# Designing a helical minibinder against NapF

The surface that the binder covered on NapF, a ferredoxin-type protein from Gammaproteobacteria, consisted mostly of loops, with aromatic side chains, exposed backbone and a scattering of acidic residues. All structures and outcomes described here were computed, and none was measured experimentally.

Target sequence: MSSSVTLSRRRLFKRDSQPLITLPWVSLEVDFIASCTRCEACVTACETNIIRHGDGGFPTIDFSQGECTFCQQCADACPEPIFDTTQTEPWPQQKVAVSQACLAHQGVYCRSCGELCEQEAISFKPGISSVPDINIADCTGCGACIAPCPTQAIAVIQTSEEDHV

Starting binder, 80 residues: SEFEEIIEEVARVRREMAEMGNRLARIQLKMLRRRARSPEALRRIVANLLRIARRQGMPRSIIERIERLRERADRLVARQ

The two are predicted to dock like this:
């Protein structure tokens, strides 16, 4: 590899760090990469400007820019049959998780993510430095907790269908 | 104020939609106060609510309430 002087800043991972964070409302029956024409209509339509060009020009979500408000404008703008706005979850399997980078793991008080979670999916046991507990069932995947985290300890995860039934 | 009255009516509409089983309305109800920070933001919120309610086939009475809210929000923005 000849990446001598410049480091990849995509979170310092060996490749484009993370899988594409797909747009909300994408139908589970659709192969997004095969169906998307990369027309950029969804980028323009996003009211919080969190949709950007990702790898290969495909749209992806960048939660460092803000959060999803579930307005469905990206789905409405898309001319292809990619989205299913009748599904009850914006992202059926997308949630967030807390890593070891969280200040609470180091005994430091922090409640930023809980104070910003409008769905109240994040709770803390009594005490000064409790690690946040994310209720997967209540989490919408909106990303509101990600940018404010001082150590970037919160990341998108994909849950599998087995879960909390 | 008119701004606050519109917010309260949006909340009532979203609560009624949520009581009918509309999960998106419940999610967006919880987001309302943090997002409704200006007349322009409120106008956008109401426009979005109308678009979603029409797509979901909400009762005519709900659609008409939202249409009136859009007119009120438009006037509020125009006063600036």
């Amino acid at each position: 590899m000849s990446s001598s002087v410049t480091l990849s800043r995509r979170r310092l991972f060996k490749r484009d760090s993370q899988p594409l964070i797909t747009l909300p409302w994408v139908s589970l029956e659709v192969d997004f990469i095969a169906s998307c024409t990369r027309c950029e209509a969804c980028v323009t339509a996003c009211e919080t400007n969190i949709i950007r060009h990702g790898d290969g020009g495909f749209p992806t979500i960048d939660f460092s820019q803000g959060e999803c408000t579930f307005c469905q404008q990206c789905a409405d703008a898309c001319p292809e049959p990619i989205f299913d706005t009748t599904q009850t979850e914006p992202w059926p399997q997308q949630k967030v998780a807390v890593s070891q980078a969280c200040l609470a793991h180091q005994g430091v008080y922090c409640r930023s993510c809980g104070e910003l979670c409008e769905q109240e999916a994040i709770s803390f046991k009594p005490g000064i430095s409790s690690v946040p507990d994310i209720n997967i069932a209540d989490c919408t995947g909106c990303g509101a907790c990600i940018a404010p985290c001082p150590t970037q300890a919160i990341a998108v995860i994909q849950t599998s269908e087995e879960d909390h039934v | 104020s008119e701004f606050e009255e519109i917010i309260e009516e949006v909340a009532r509409v979203r609560r009624e939609m949520a009581e009918m089983g509309n999960r998106l309305a419940r999610i967006q109800l919880k987001m309302l106060r943090r997002r409704a920070r200006s007349p322009e933001a409120l106008r956008r919120i109401v426009a979005n609510l109308l678009r979603i309610a029409r797509r979901q086939g909400m009762p005519r009475s709900i659609i008409e309430r939202i249409e009136r809210l859009r007119e009120r929000a438009d006037r509020l923005v125009a006063r600036q």

The binder's second helix lay across target Phe70, reaching Glu89 at one end and Glu67 and Glu118 at the other. Its third helix met target Glu47 and the stretch from Cys71 to Asp76. Each trial was made on, and compared with, the best design so far, called the template.

## 1. R55M

R55M was predicted to destabilize the complex. On the binder's third helix, Arg55 had formed a salt bridge with target Asp76 while hydrogen bonding to and resting against target Gln72. Methionine only grazed these residues and Thr85. It is long but has neither a charge nor a hydrogen-bond donor in its side chain, which probably explained the loss.

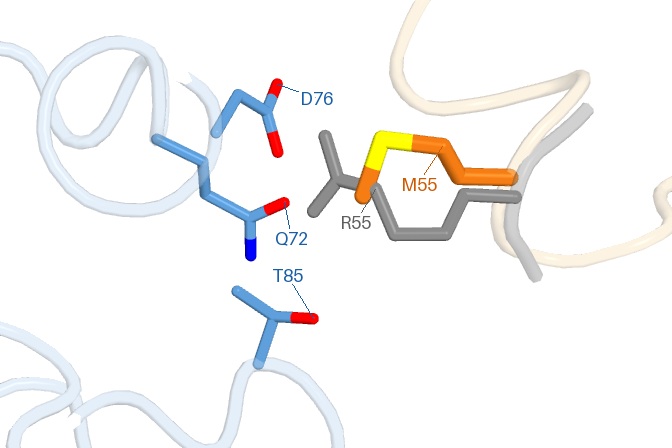
R55M beside target Gln72, Asp76 and Thr85, with the old side chain gray, the new one orange and target residues blue. Throughout, dashed lines are the polar contacts of just the one model drawn; a bond that most other predictions lack is treated as absent in the text.

## 2. R34L

For R34L, the prediction was a large destabilization. Arg34, on the binder's second helix, had paired with target Glu118, lain against Leu116 and hydrogen bonded to the backbone of Glu115. The leucine variant could not be placed reliably, so its contacts were unknown, but a short hydrocarbon side chain could supply neither polar interaction.

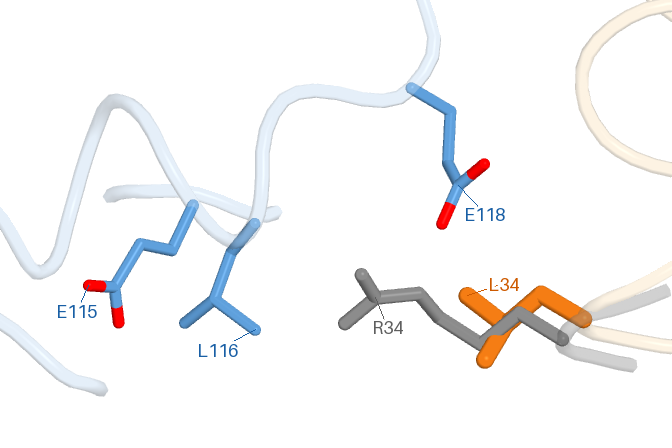
R34L with target Glu115, Leu116 and Glu118.

## 3. R51Y

The substitution R51Y was predicted to make the complex less stable. From the third helix, binder Arg51 had made a salt bridge to target Asp76, a hydrogen bond to the Cys71 backbone and contact with Gln73. Tyrosine merely leaned on Asp76, and binder Arg55 lost its hydrogen bond to target Gln72. A new salt bridge from binder Arg34 to target Glu67 apparently did not compensate.

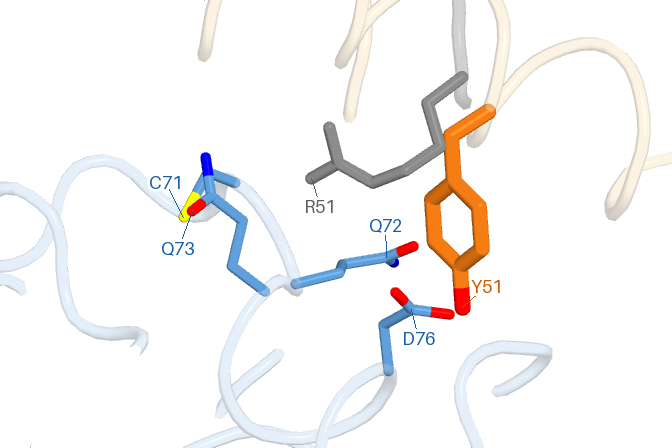
R51Y with target Cys71, Gln72, Gln73 and Asp76.

## 4. M31R

M31R destabilized the modelled complex. Binder Met31, on the second helix, had nestled against target Thr69, Phe70 and Glu118. Arginine formed salt bridges with Glu67 and Glu118 and a hydrogen bond to the Cys68 backbone, but left Thr69 and Phe70. Binder Asn48 also lost its bond to the backbone of target Cys71. Nonpolar packing may have been worth more here than added charge pairs, which must compete with water.

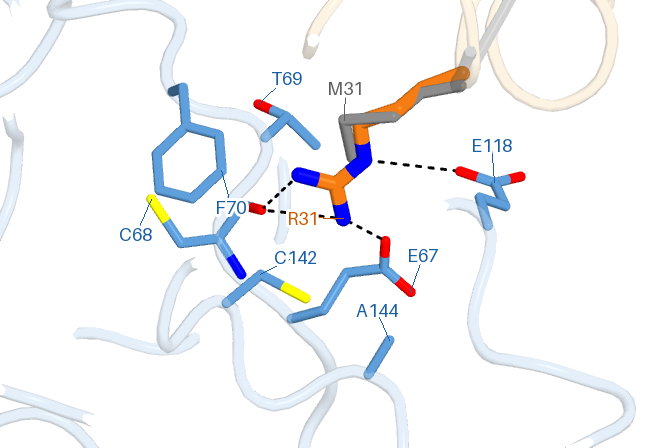
M31R among target Glu67, Cys68, Thr69, Phe70 and Glu118.

## 5. R55E

With R55E, the complex was predicted to be greatly destabilized. No dependable binding arrangement emerged. Glutamate would put a negative charge where binder Arg55 had paired with target Asp76, and repulsion could explain why it fared worse than neutral methionine.

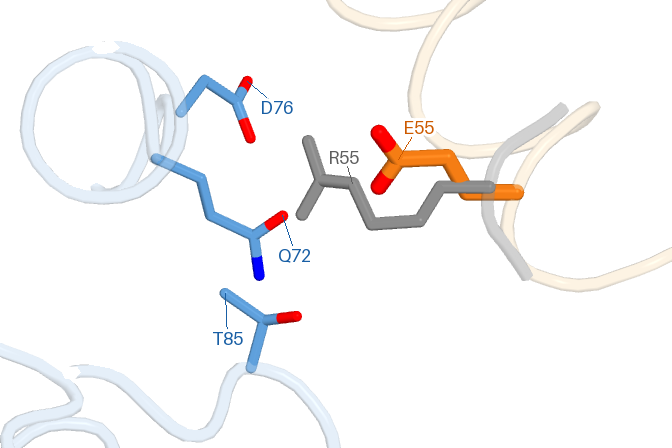
R55E with target Gln72, Asp76 and Thr85.

## 6. M31H

M31H was predicted to destabilize the complex severely, and the binder's placement became uncertain. A rigid, polar histidine ring plausibly fitted less well than flexible methionine against target Thr69 and Phe70, although there were no reliable contacts to confirm this.

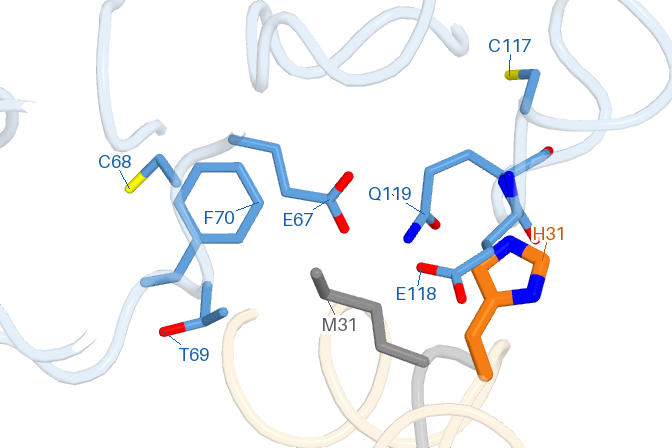
M31H, laid onto the template's pose, near target Thr69, Phe70 and Glu118.

## 7. Q28I+K30H

Together, Q28I+K30H lowered the predicted stability of the complex. On the second helix, binder Gln28 had hydrogen bonded to the backbone of target Thr69 and Phe70, while binder Lys30 had rested on target Gln119. An isoleucine side chain cannot make those bonds, but the variant had no trustworthy pose, and the effects of the two substitutions could not be separated.

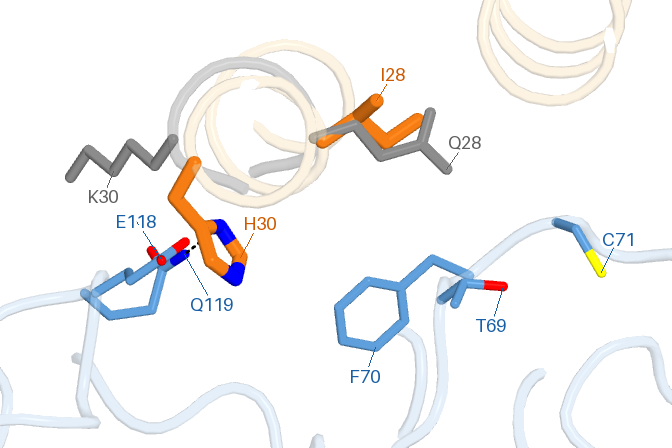
Q28I+K30H with target Thr69, Phe70, Glu118 and Gln119.

## 8. R44M

R44M was predicted to stabilize the complex, and this variant replaced the starting design as the template. Binder Arg44, on the third helix, had lain against target Glu47 without forming a salt bridge, and methionine only brushed Glu47 and Gln73.

Elsewhere, binder Arg34 took over from Arg35 in pairing with target Glu67, and binder Ile52 replaced Leu24 against target Gln72. Binder Asn48 lost its bond to the target Cys71 backbone. The benefit may have come from this rearrangement, since methionine's own contacts did not explain it.

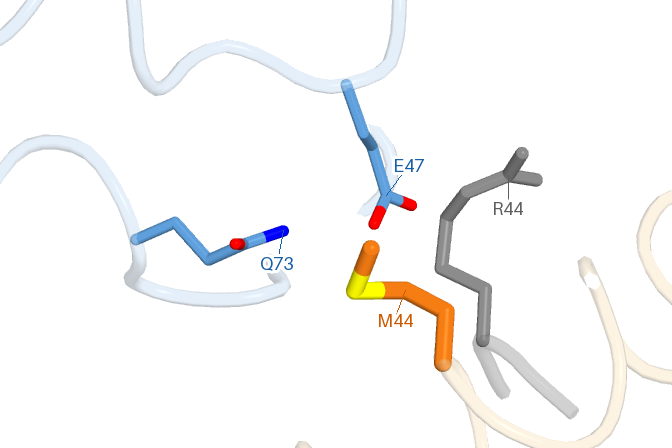
R44M with target Glu47 and Gln73.

## 9. R23K+R34A

The pair R23K+R34A destabilized the computed complex. Binder Arg23, on the second helix, had paired with target Glu89, whereas lysine touched Thr88 instead. At binder position 34, alanine stayed against target Glu118 but lost the salt bridges to it and to Glu67. Losing charge pairs at both ends of the helix probably hurt, though this trial alone could not apportion the effect.

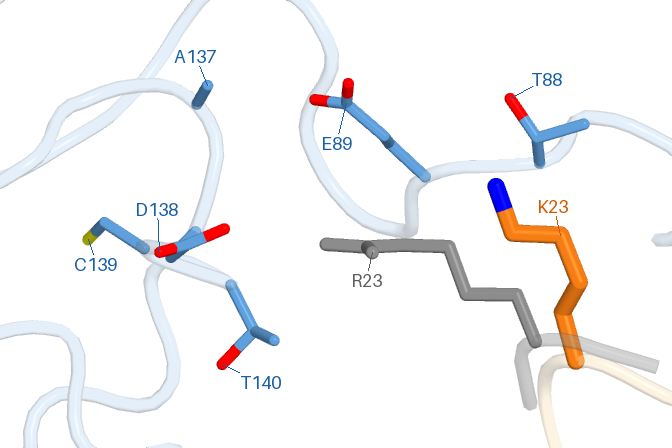
R23K with target Thr88, Glu89 and Ala137 through Thr140.

## 10. R34K

Destabilization was predicted for R34K. Binder Arg34 had bridged target Glu67 and Glu118, but lysine engaged only Glu67. Although binder Asn48 regained its bond to the target Cys71 backbone, positive charge alone seemed insufficient at position 34. Arginine's broad guanidinium group can span two carboxylates more readily than lysine's single amine.

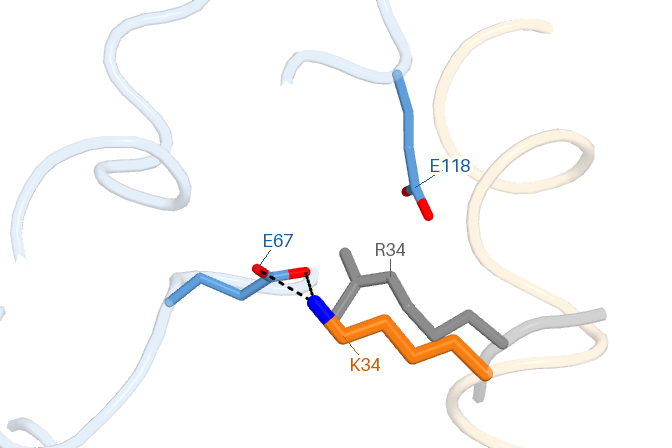
R34K with target Glu67 and Glu118.

## 11. R34E

R34E was predicted to destabilize the complex strongly. The binder's glutamate still touched target Glu118, but both salt bridges were gone and two negative charges now sat close together. Repulsion likely added to the cost of removing arginine.

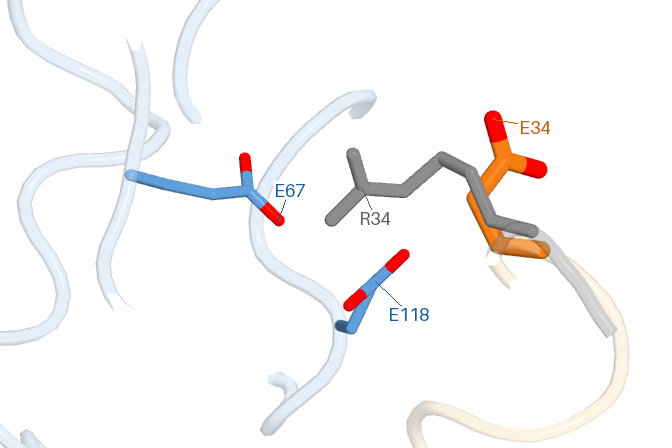
R34E with target Glu67 and Glu118.

## 12. E19A+R35H

E19A+R35H stabilized the modelled complex, and both substitutions joined R44M in the template. Binder position 19, on the first helix, had no lasting target contact before or after. On the second helix, Arg35 had touched only target Thr69; histidine kept that contact and also lay against and hydrogen bonded to Glu67.

Binder Arg23 gained contact with target Thr88, and binder Arg34 a hydrogen bond to the target Leu116 backbone. Histidine's fit offered a plausible explanation, but neither substitution was tested alone, and removing a negative charge might also suit an acidic partner.

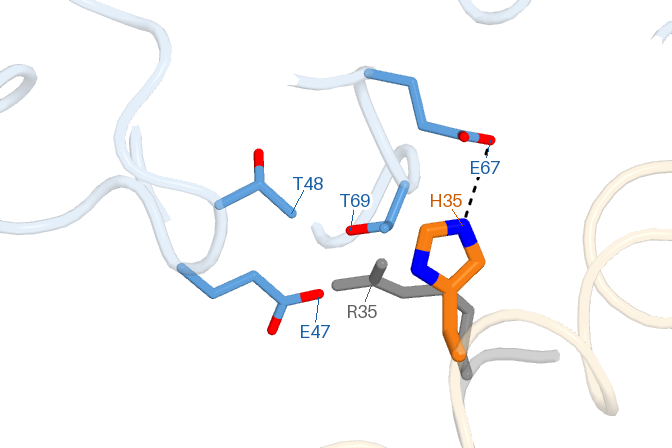
R35H with target Glu47, Thr48, Glu67 and Thr69.

## 13. R23K

On its own, R23K was predicted to stabilize the complex and was carried forward. Lysine kept the salt bridge to target Glu89 and gave up contact with Thr88, while binder Arg51 settled against target Asp76. These small shifts did not clearly explain the gain. The result suggested that R34A had been the liability in trial 9, although the template had since changed.

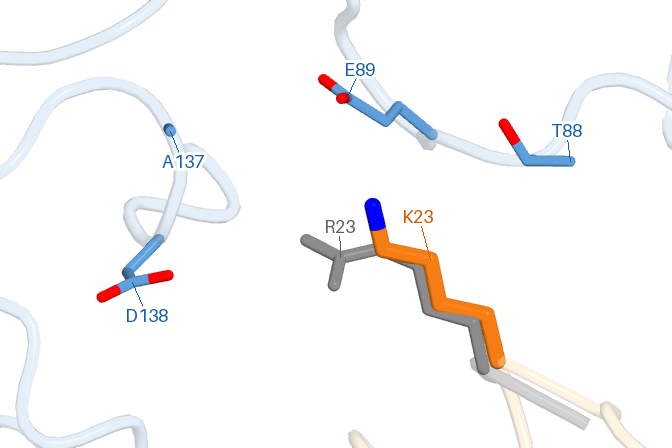
R23K with target Thr88, Glu89, Ala137 and Asp138.

## 14. K30G+N48R

A large destabilization was predicted for K30G+N48R. Binder Lys30 had lain along target Glu118 and Gln119, which glycine scarcely reached. On the third helix, replacing Asn48 with arginine exchanged hydrogen bonds to target Glu47 and Gln73 for a salt bridge to Glu47. Binder Arg51 and Ile52 lost their packing against target Asp76 and Cys71, respectively. Glycine tends to weaken helices, and arginine may have displaced its neighbours, so either could have contributed.

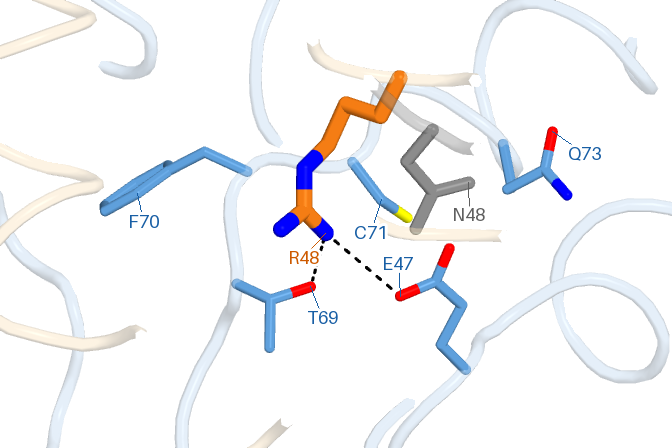
N48R with target Glu47, Cys71 and Gln73.

## 15. Q28M

Q28M sharply destabilized the predicted complex. Methionine preserved contact with target Phe70 but lost the hydrogen bonds from binder Gln28 to the Thr69 and Phe70 backbone. Binder Met31 gained packing against target Glu118, while binder Arg51 lost it against target Asp76. The glutamine amide probably anchored the target loop, a reading consistent with trial 7.

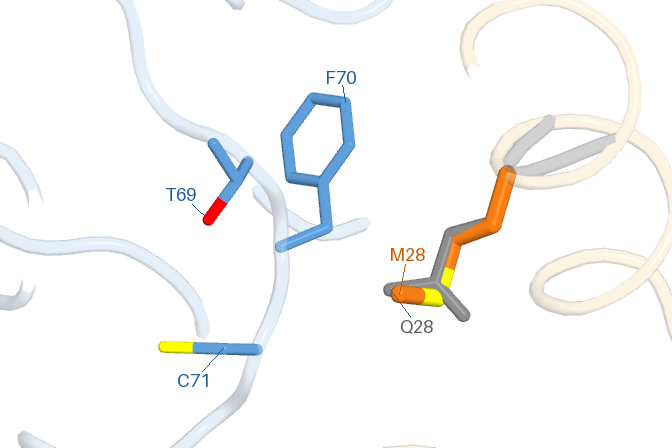
Q28M with target Thr69, Phe70 and Cys71.

## The resulting design and what NapF favored

The best design came from trial 13 and carried E19A+R23K+R35H+R44M. Its complex was predicted to be far more stable than the starting one, with a confidently modelled interface.

Final sequence: SEFEEIIEEVARVRREMAAMGNKLARIQLKMLRRHARSPEALRMIVANLLRIARRQGMPRSIIERIERLRERADRLVARQ

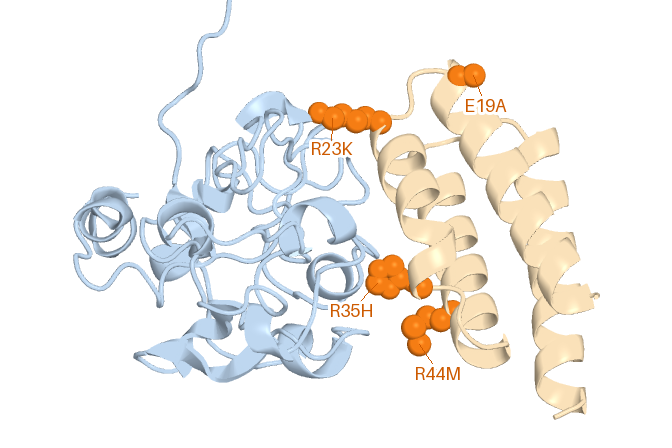
The whole final complex, with the target pale blue, the binder pale orange and the side chains of E19A+R23K+R35H+R44M as orange spheres.

The predictions favored a nonpolar centre, with binder Leu24, Ile27 and Met31 around target Phe70 and binder Gln28 bonding to the loop backbone. Binder Ile52 covered target Cys71 and Gln72, although it, Leu24 and Ile27 were never varied.

Around that centre, they favored positive side chains matched to target acids: binder Arg34 between Glu67 and Glu118, Arg51 and Arg55 at Asp76, and Lys23 at Glu89. Methionine was preferred to arginine at binder position 44, while support for Lys30, His35 and Asn48 came only from paired substitutions. The predictions argued against replacing the arginines at 34, 51 and 55, especially with an acid at 34 or 55, against arginine or histidine at 31, and against a nonpolar side chain at 28.